# Shaping a nanobody against a UspA domain

The target is a UspA domain-containing protein from Ranunculales: MEMTRKILVVVEEVEVARTALQWALHNLLRFGDLIILLHVFPSTRSRNKNKQRSLRLKGFQLALSFKDICDQVPDAKVEIVVREGDQDGRTIASTISEVSASDLVLGLHDRSFLHR

The starting binder is a 123-residue nanobody: QVQLQESGGGLVQAGGSLRLSCTASGRTSSINVAGWFRQAPGKEREFVATVFVNLPITDYADSVKGRFTISRDNAKNTVYLQMNSLKPEDTAVYYCAAAKFGFGRRAEFYDYWGQGTQVTVSS

Folding the sequences together gives this model.
Amino acid sequence: MEMTRKILVVVEEVEVARTALQWALHNLLRFGDLIILLHVFPSTRSRNKNKQRSLRLKGFQLALSFKDICDQVPDAKVEIVVREGDQDGRTIASTISEVSASDLVLGLHDRSFLHR
Amino acid sequence: QVQLQESGGGLVQAGGSLRLSCTASGRTSSINVAGWFRQAPGKEREFVATVFVNLPITDYADSVKGRFTISRDNAKNTVYLQMNSLKPEDTAVYYCAAAKFGFGRRAEFYDYWGQGTQVTVSS
Repeated sequence: MEMTRKILVVVEEVEVARTALQWALHNLLRFGDLIILLHVFPSTRSRNKNKQRSLRLKGFQLALSFKDICDQVPDAKVEIVVREGDQDGRTIASTISEVSASDLVLGLHDRSFLHR
Repeated sequence: QVQLQESGGGLVQAGGSLRLSCTASGRTSSINVAGWFRQAPGKEREFVATVFVNLPITDYADSVKGRFTISRDNAKNTVYLQMNSLKPEDTAVYYCAAAKFGFGRRAEFYDYWGQGTQVTVSS
């Protein structure tokens, strides 16, 4: 039985993603909630293991910078998930299910990932 | 500022179908999520369904799963709720809602609301 509300927040290297996290902290977060910071890095065509490790590390470093924002809430519970995947939303959707998140927060601006 | 206009409500017999539409106008480029809530007399507004505008992500209340389908047509700034196998318990005012920063089942997450459309399911 899930006892903790989980808020999945998508982490990207854009200012609107940081704005979305700020909004969630002020408007959505309740005491005891778990914030899951998700970064999805792209698959590489070369399948170079060193490049994959570098992208994963950079994604983790980015997610850590978002975790610092979460320090506005001194007792906030924060976890980081870094995954390889496509930017079409399927990896985000599968992560929602895998972690049983009740909320998804993201800052997408002027970009479309829609499939018709 | 975003305005939402619902249509498609009405009276239908149990077991029937109805399709609601919600068209957004104004500064719609800031909207990432659209959804439906409903409110029966004497009850609190409850979540029905939500969809991301730009991602293939949906969510449904347990009470409507398998019967209702949310979809969107972004070229028309329109979200649809296809309601099948309707029950008297589905009788409510249905509200379209939209949000800037993602989705959730809580009403306070949604920034913009329509005026509502009545759906009445007779037995």

The site on the target spans helix residues including T19, A20, W23, L28 and A93, the strand D103 to V105, and loop residues including R5, R30, L106, L108 and F113. Numbering runs sequentially along each chain, without an antibody scheme.

All structures and binding effects here are computed, not measured, and may be mistaken. Each round mutates the best design so far, called the template. The first template is the starting nanobody, which has no reliable modelled placement on the target.

## Round 1: V53Y

With V53Y in CDR2, the binder likely ranks alongside the template. Neither version docks convincingly, so there are no contacts to interpret for the larger aromatic side chain. The template stays.

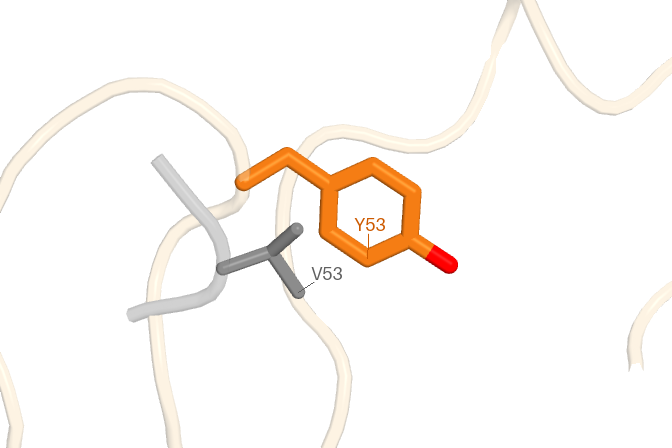
V53Y, with no target residue near enough to draw; close-ups show old side chains in gray, new ones in orange and target residues in blue. Throughout, dashed lines are the polar contacts of just the one model drawn; only those that persist from model to model count as bonds in the text.

## Round 2: I57F, F101I, F103I

This variant is predicted to engage the target less strongly than the template. It adds an aromatic ring in CDR2 and removes two from CDR3. The placement remains uncertain, so contacts cannot explain the decline. The mutations are dropped.

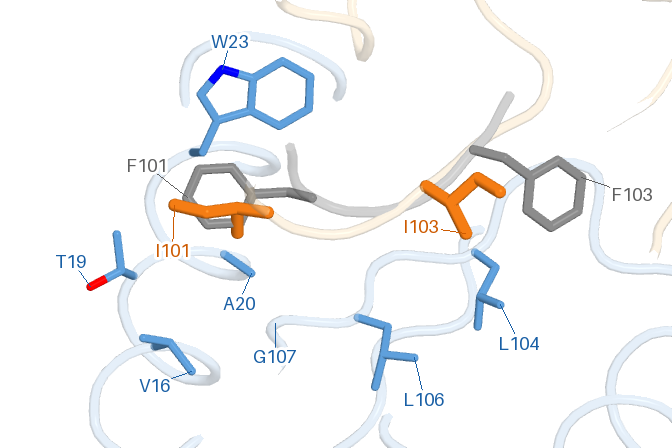
F101I and F103I with target residues including W23, L104 and L106.

## Round 3: F109M

For F109M in CDR3, the predicted call is greatly enhanced binding. The nanobody now settles into a defined position, with its M109 against target L28 and D103. A flexible methionine may fit where a rigid ring could not. This becomes the template.

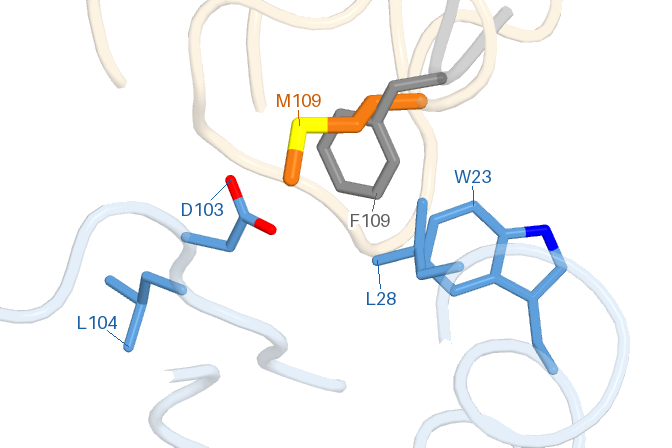
F109M with target W23, L28, D103 and L104.

## Round 4: S29F, N54R, F103I

In the model, these mutations appear to compromise binding. In CDR1, residue 29 loses its faint contact with target H109, while the new arginine in CDR2 only grazes target D110 and F113. Binder I103 keeps the phenylalanine's backbone hydrogen bond and packing with target L104. The contacts reveal no clear cause, and the template stays.

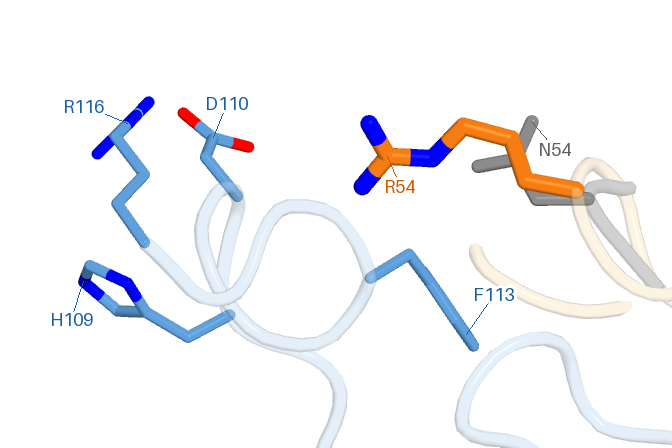
N54R with target H109, D110, F113 and R116.

## Round 5: N32L, I57L, E108D

Together, these changes sharply decrease predicted affinity, and the defined placement is lost. In the template, N32 brushes target L106 to L108, I57 rests on target A93, and E108 forms a salt bridge with target R30. Even conservative swaps alter shape and reach, but any of the three could be responsible. None is kept.

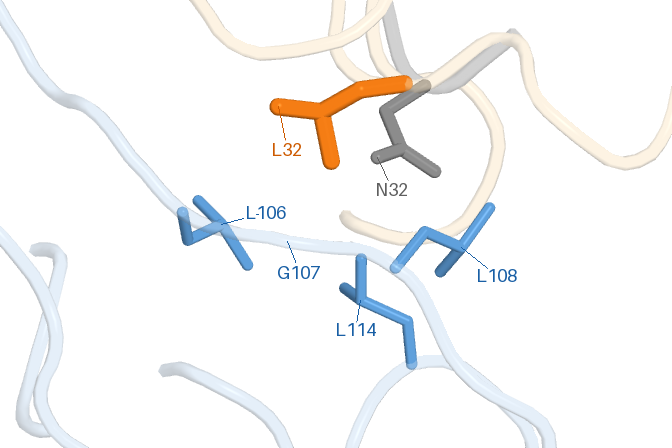
N32L with target L106, G107, L108 and L114.

## Round 6: N54R, F101Y, E108L

With these mutations, the binder likely ranks above the template. Binder L108 trades the salt bridge for nonpolar packing on target L28. Binder Y101 keeps contact with target A20 and W23 and the backbone hydrogen bond to target L106. Binder R54 now lies against target L114 and R111, despite the latter's like charge. Added packing may outweigh the electrostatic costs. All three enter the template.

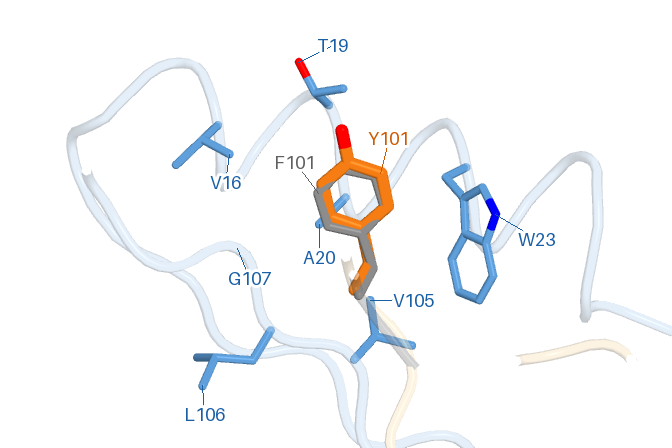
F101Y with target residues including A20, W23 and L106.

## Round 7: F103I

The F103I variant is predicted to engage the target far less strongly than the template. Both side chains sit against target L104, the backbone hydrogen bond survives, and binder I57 and M109 even gain contacts. The contacts do not explain the loss. The template stays.

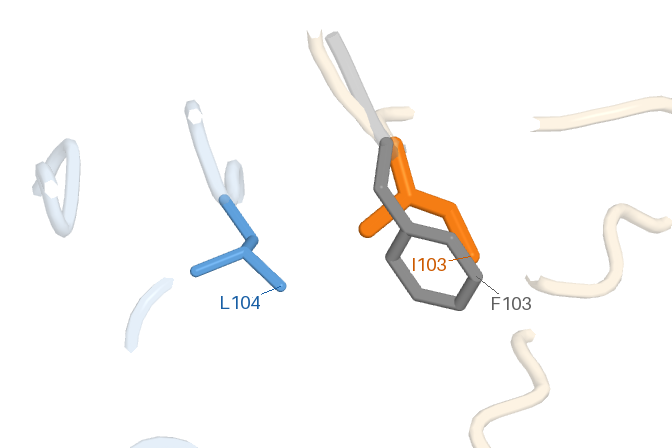
F103I with target L104.

## Round 8: G102L

For G102L, the predicted call is greatly reduced binding, with no dependable placement. The glycine lightly touches target W23 and L104 and sits between two binder residues that hydrogen-bond to the target backbone. There is probably no room for leucine, or the loop needs glycine's backbone freedom. Glycine stays.

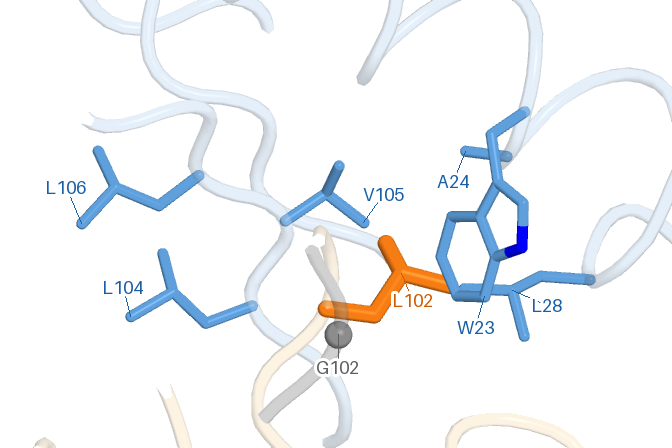
G102L, laid onto the earlier design's pose, with target residues including W23, L104 and V105.

## Round 9: R54E, P56Y, L108Q

In the model, this set appears to compromise binding severely. Binder E54 removes the like-charge pairing with target R111 but only skims the loop, and Y56 loses proline's light touch on target D88. Binder Q108 stays on target L28 and adds hydrogen bonds to target R30 and the N27 backbone. New polar bonds may not repay the cost of shedding water. The set is dropped.

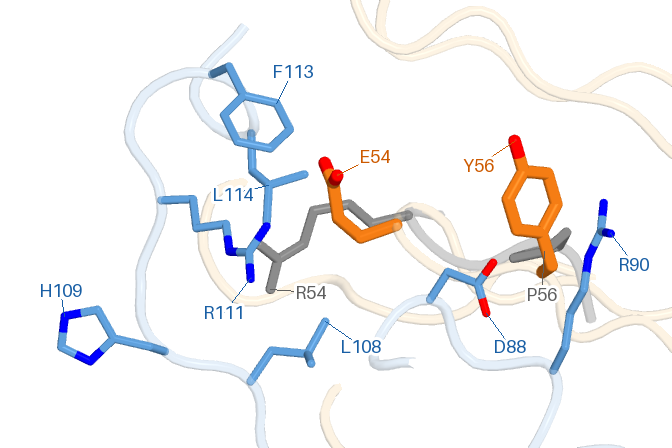
R54E and P56Y with target residues including D88, R111, F113 and L114.

## Round 10: F103I, A107E, D111Q

Within CDR3, these changes increase predicted affinity. Binder I103 preserves the contacts with target L104, residue 107 still has no lasting target contact, and residue 111 still grazes target W23. Elsewhere, binder N32 gains a hydrogen bond to the target L106 backbone, and M109 reaches target W23.

F103I alone fares badly on this same template, so one or both companions must make the difference, perhaps by adjusting the loop's shape. All three are carried forward.

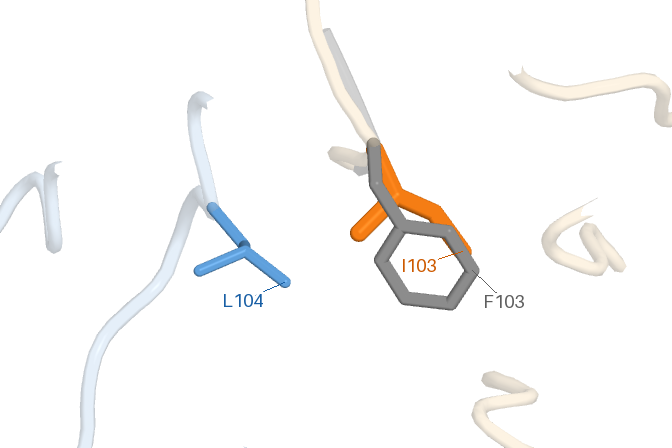
F103I with target L104.

## Round 11: R54S, L55H, L108F

With these mutations, the binder likely ranks far below the template, and its placement becomes uncertain. Previously, binder R54, L55 and L108 pack against target L114, L106 and L28, respectively. Shortening the first, making the second polar and enlarging the third may disturb both the CDR2 and CDR3 contacts. The template stays.

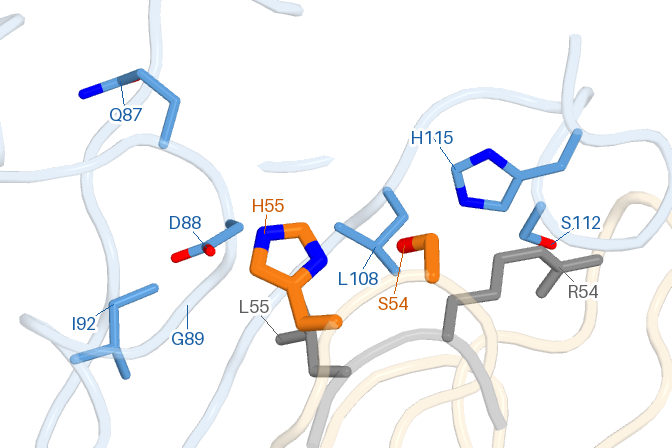
L55H and R54S with target residues including D88, G89, I92 and L108.

## Round 12: S29F, N32A, V33S

This CDR1 variant is predicted to engage the target more strongly than the template. Binder A32 gives up the hydrogen bond to target L106 but still packs on target L108, while F29 and S33 make no stable target contact.

The benefit may be indirect, because CDR2 contacts rearrange. Binder F52 moves from target L104 to F113, R54 hydrogen-bonds to the target H109 backbone, and L55 reaches target G89, though I57 leaves target I92. This becomes the template.

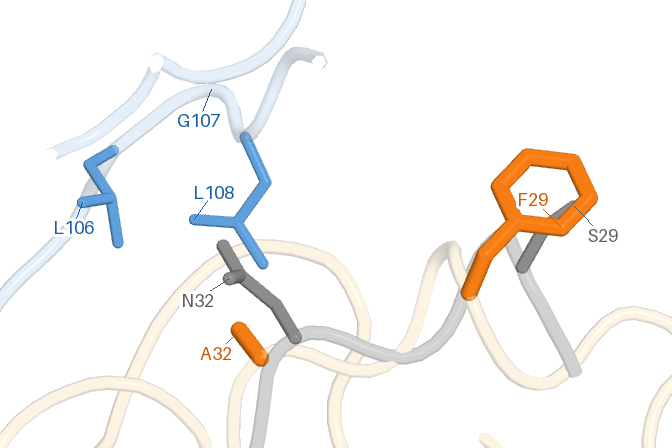
N32A and S29F with target L106, G107 and L108.

## Round 13: Y101W

For Y101W, the predicted call is essentially unchanged binding. Tryptophan keeps tyrosine's contacts with target T19, A20, W23 and L106 and adds V16, while binder Q111 loses its packing on target W23. The gain and loss may cancel. Tyrosine stays.

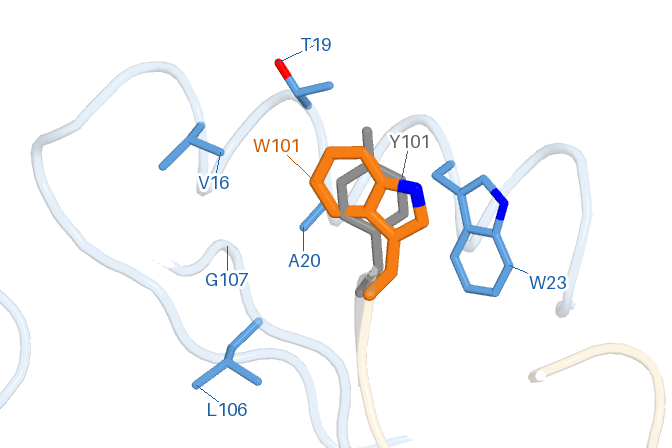
Y101W with target residues including V16, T19, A20 and W23.

## Round 14: L55F, R105G, R106F

In the model, these mutations appear to compromise binding heavily, and the nanobody shifts. Binder F106 lacks arginine's salt bridge to target D103 and hydrogen bond to the target L28 backbone. Residue 55 loses target F113, while residue 105 remains marginal. Binder F52 and L108 also lose packing, so the damage may have several sources. None is kept.

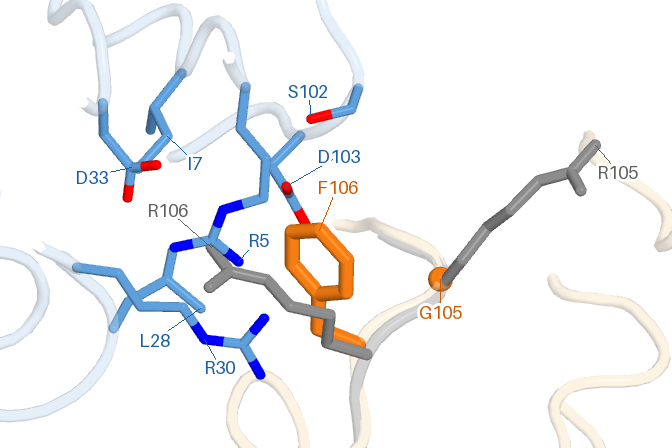
R106F and R105G with target residues including R5, L28, S102 and D103.

## Round 15: R106I

On its own, R106I decreases predicted affinity. Isoleucine still packs on target R5 and L28, and new hydrogen bonds involving backbone atoms form with target S102 and D103. However, the salt bridge and the bond to the target L28 backbone vanish, as does binder L108's packing. Arginine's polar contacts seem worth its proximity to the positive target R5, and it stays.

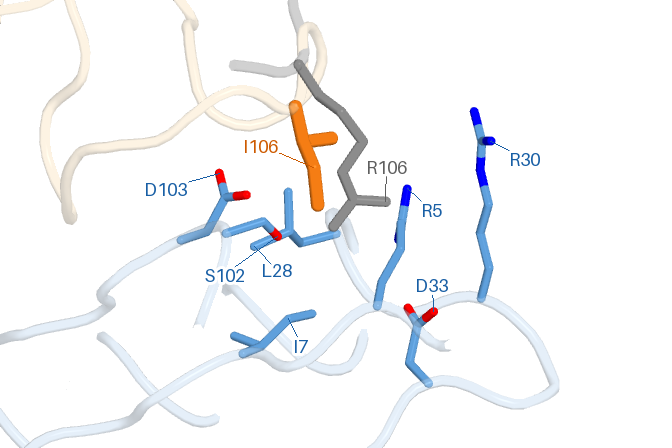
R106I with target residues including R5, L28 and D103.

## Round 16: R54K, L55N, R106H

With these mutations, the binder likely ranks below the template. Lysine at 54 keeps the charge but loses arginine's packing on target L108 and F113 and its bond to target H109. Binder N55 swaps packing on target G89 for a hydrogen bond to the target D88 backbone. Binder H106 lacks the salt bridge, consistent with round 15. The template stays.

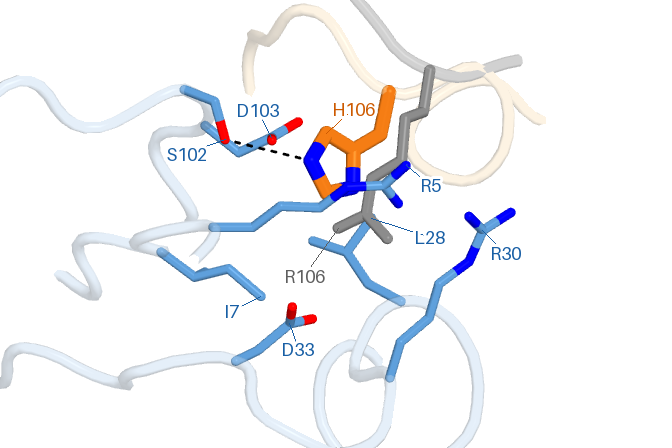
R106H with target residues including R5, L28 and D103.

## Round 17: R54N, R105P, M109Y

This variant is predicted to engage the target far less strongly than the template. Binder N54 loses the bond to target H109. Binder Y109 keeps methionine's packing partners and adds a hydrogen bond to target D103, while P105 remains peripheral. Binder F52, I57 and R106 each lose a contact, suggesting that the bulkier ring or rigid proline unsettles the fit. The set is dropped.

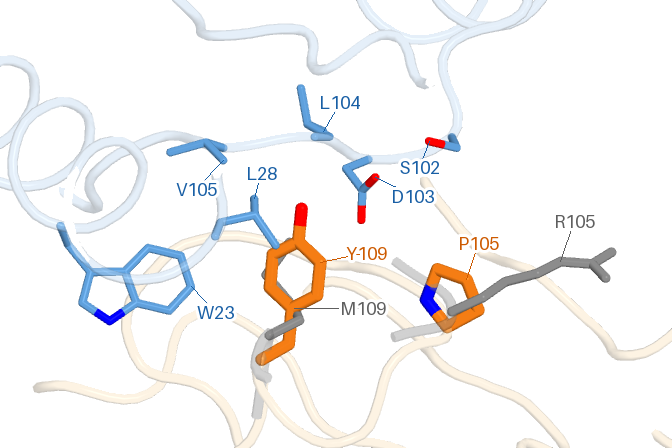
M109Y and R105P with target residues including W23, L28, S102 and D103.

## What this target wants

The best design is the round 12 template, which has a confidently modelled interface and is predicted to bind far better than the start: QVQLQESGGGLVQAGGSLRLSCTASGRTFSIASAGWFRQAPGKEREFVATVFVRLPITDYADSVKGRFTISRDNAKNTVYLQMNSLKPEDTAVYYCAAAKYGIGRRELMYQYWGQGTQVTVSS

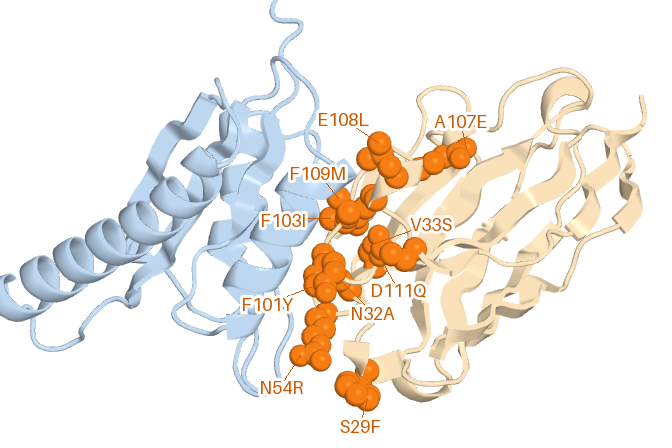
The final complex, with the target pale blue, the binder pale orange and side chains that differ from the start as orange spheres.

The predictions favor a CDR3 whose residues 101 and 103 hydrogen-bond to the backbone of target L106 and L104. On the binder, they favor an aromatic at 101 against target W23, glycine at 102, and arginine at 106 to pair with target D103. Flexible methionine at 109 and leucine at 108 cover target L28. Position 103 is hydrophobic in every design, but isoleucine is favored only alongside A107E and D111Q.

On the target's loops, the predictions favor binder F52, R54 and L55 around target F113, with a small A32 against target L108, although these residues are never tested singly.

They disfavor bulk at binder position 102, aromatics at 109 and loss of the arginine at 106. Extra hydrogen bonds alone are a poor guide, since several variants gain them and are still predicted to bind more weakly.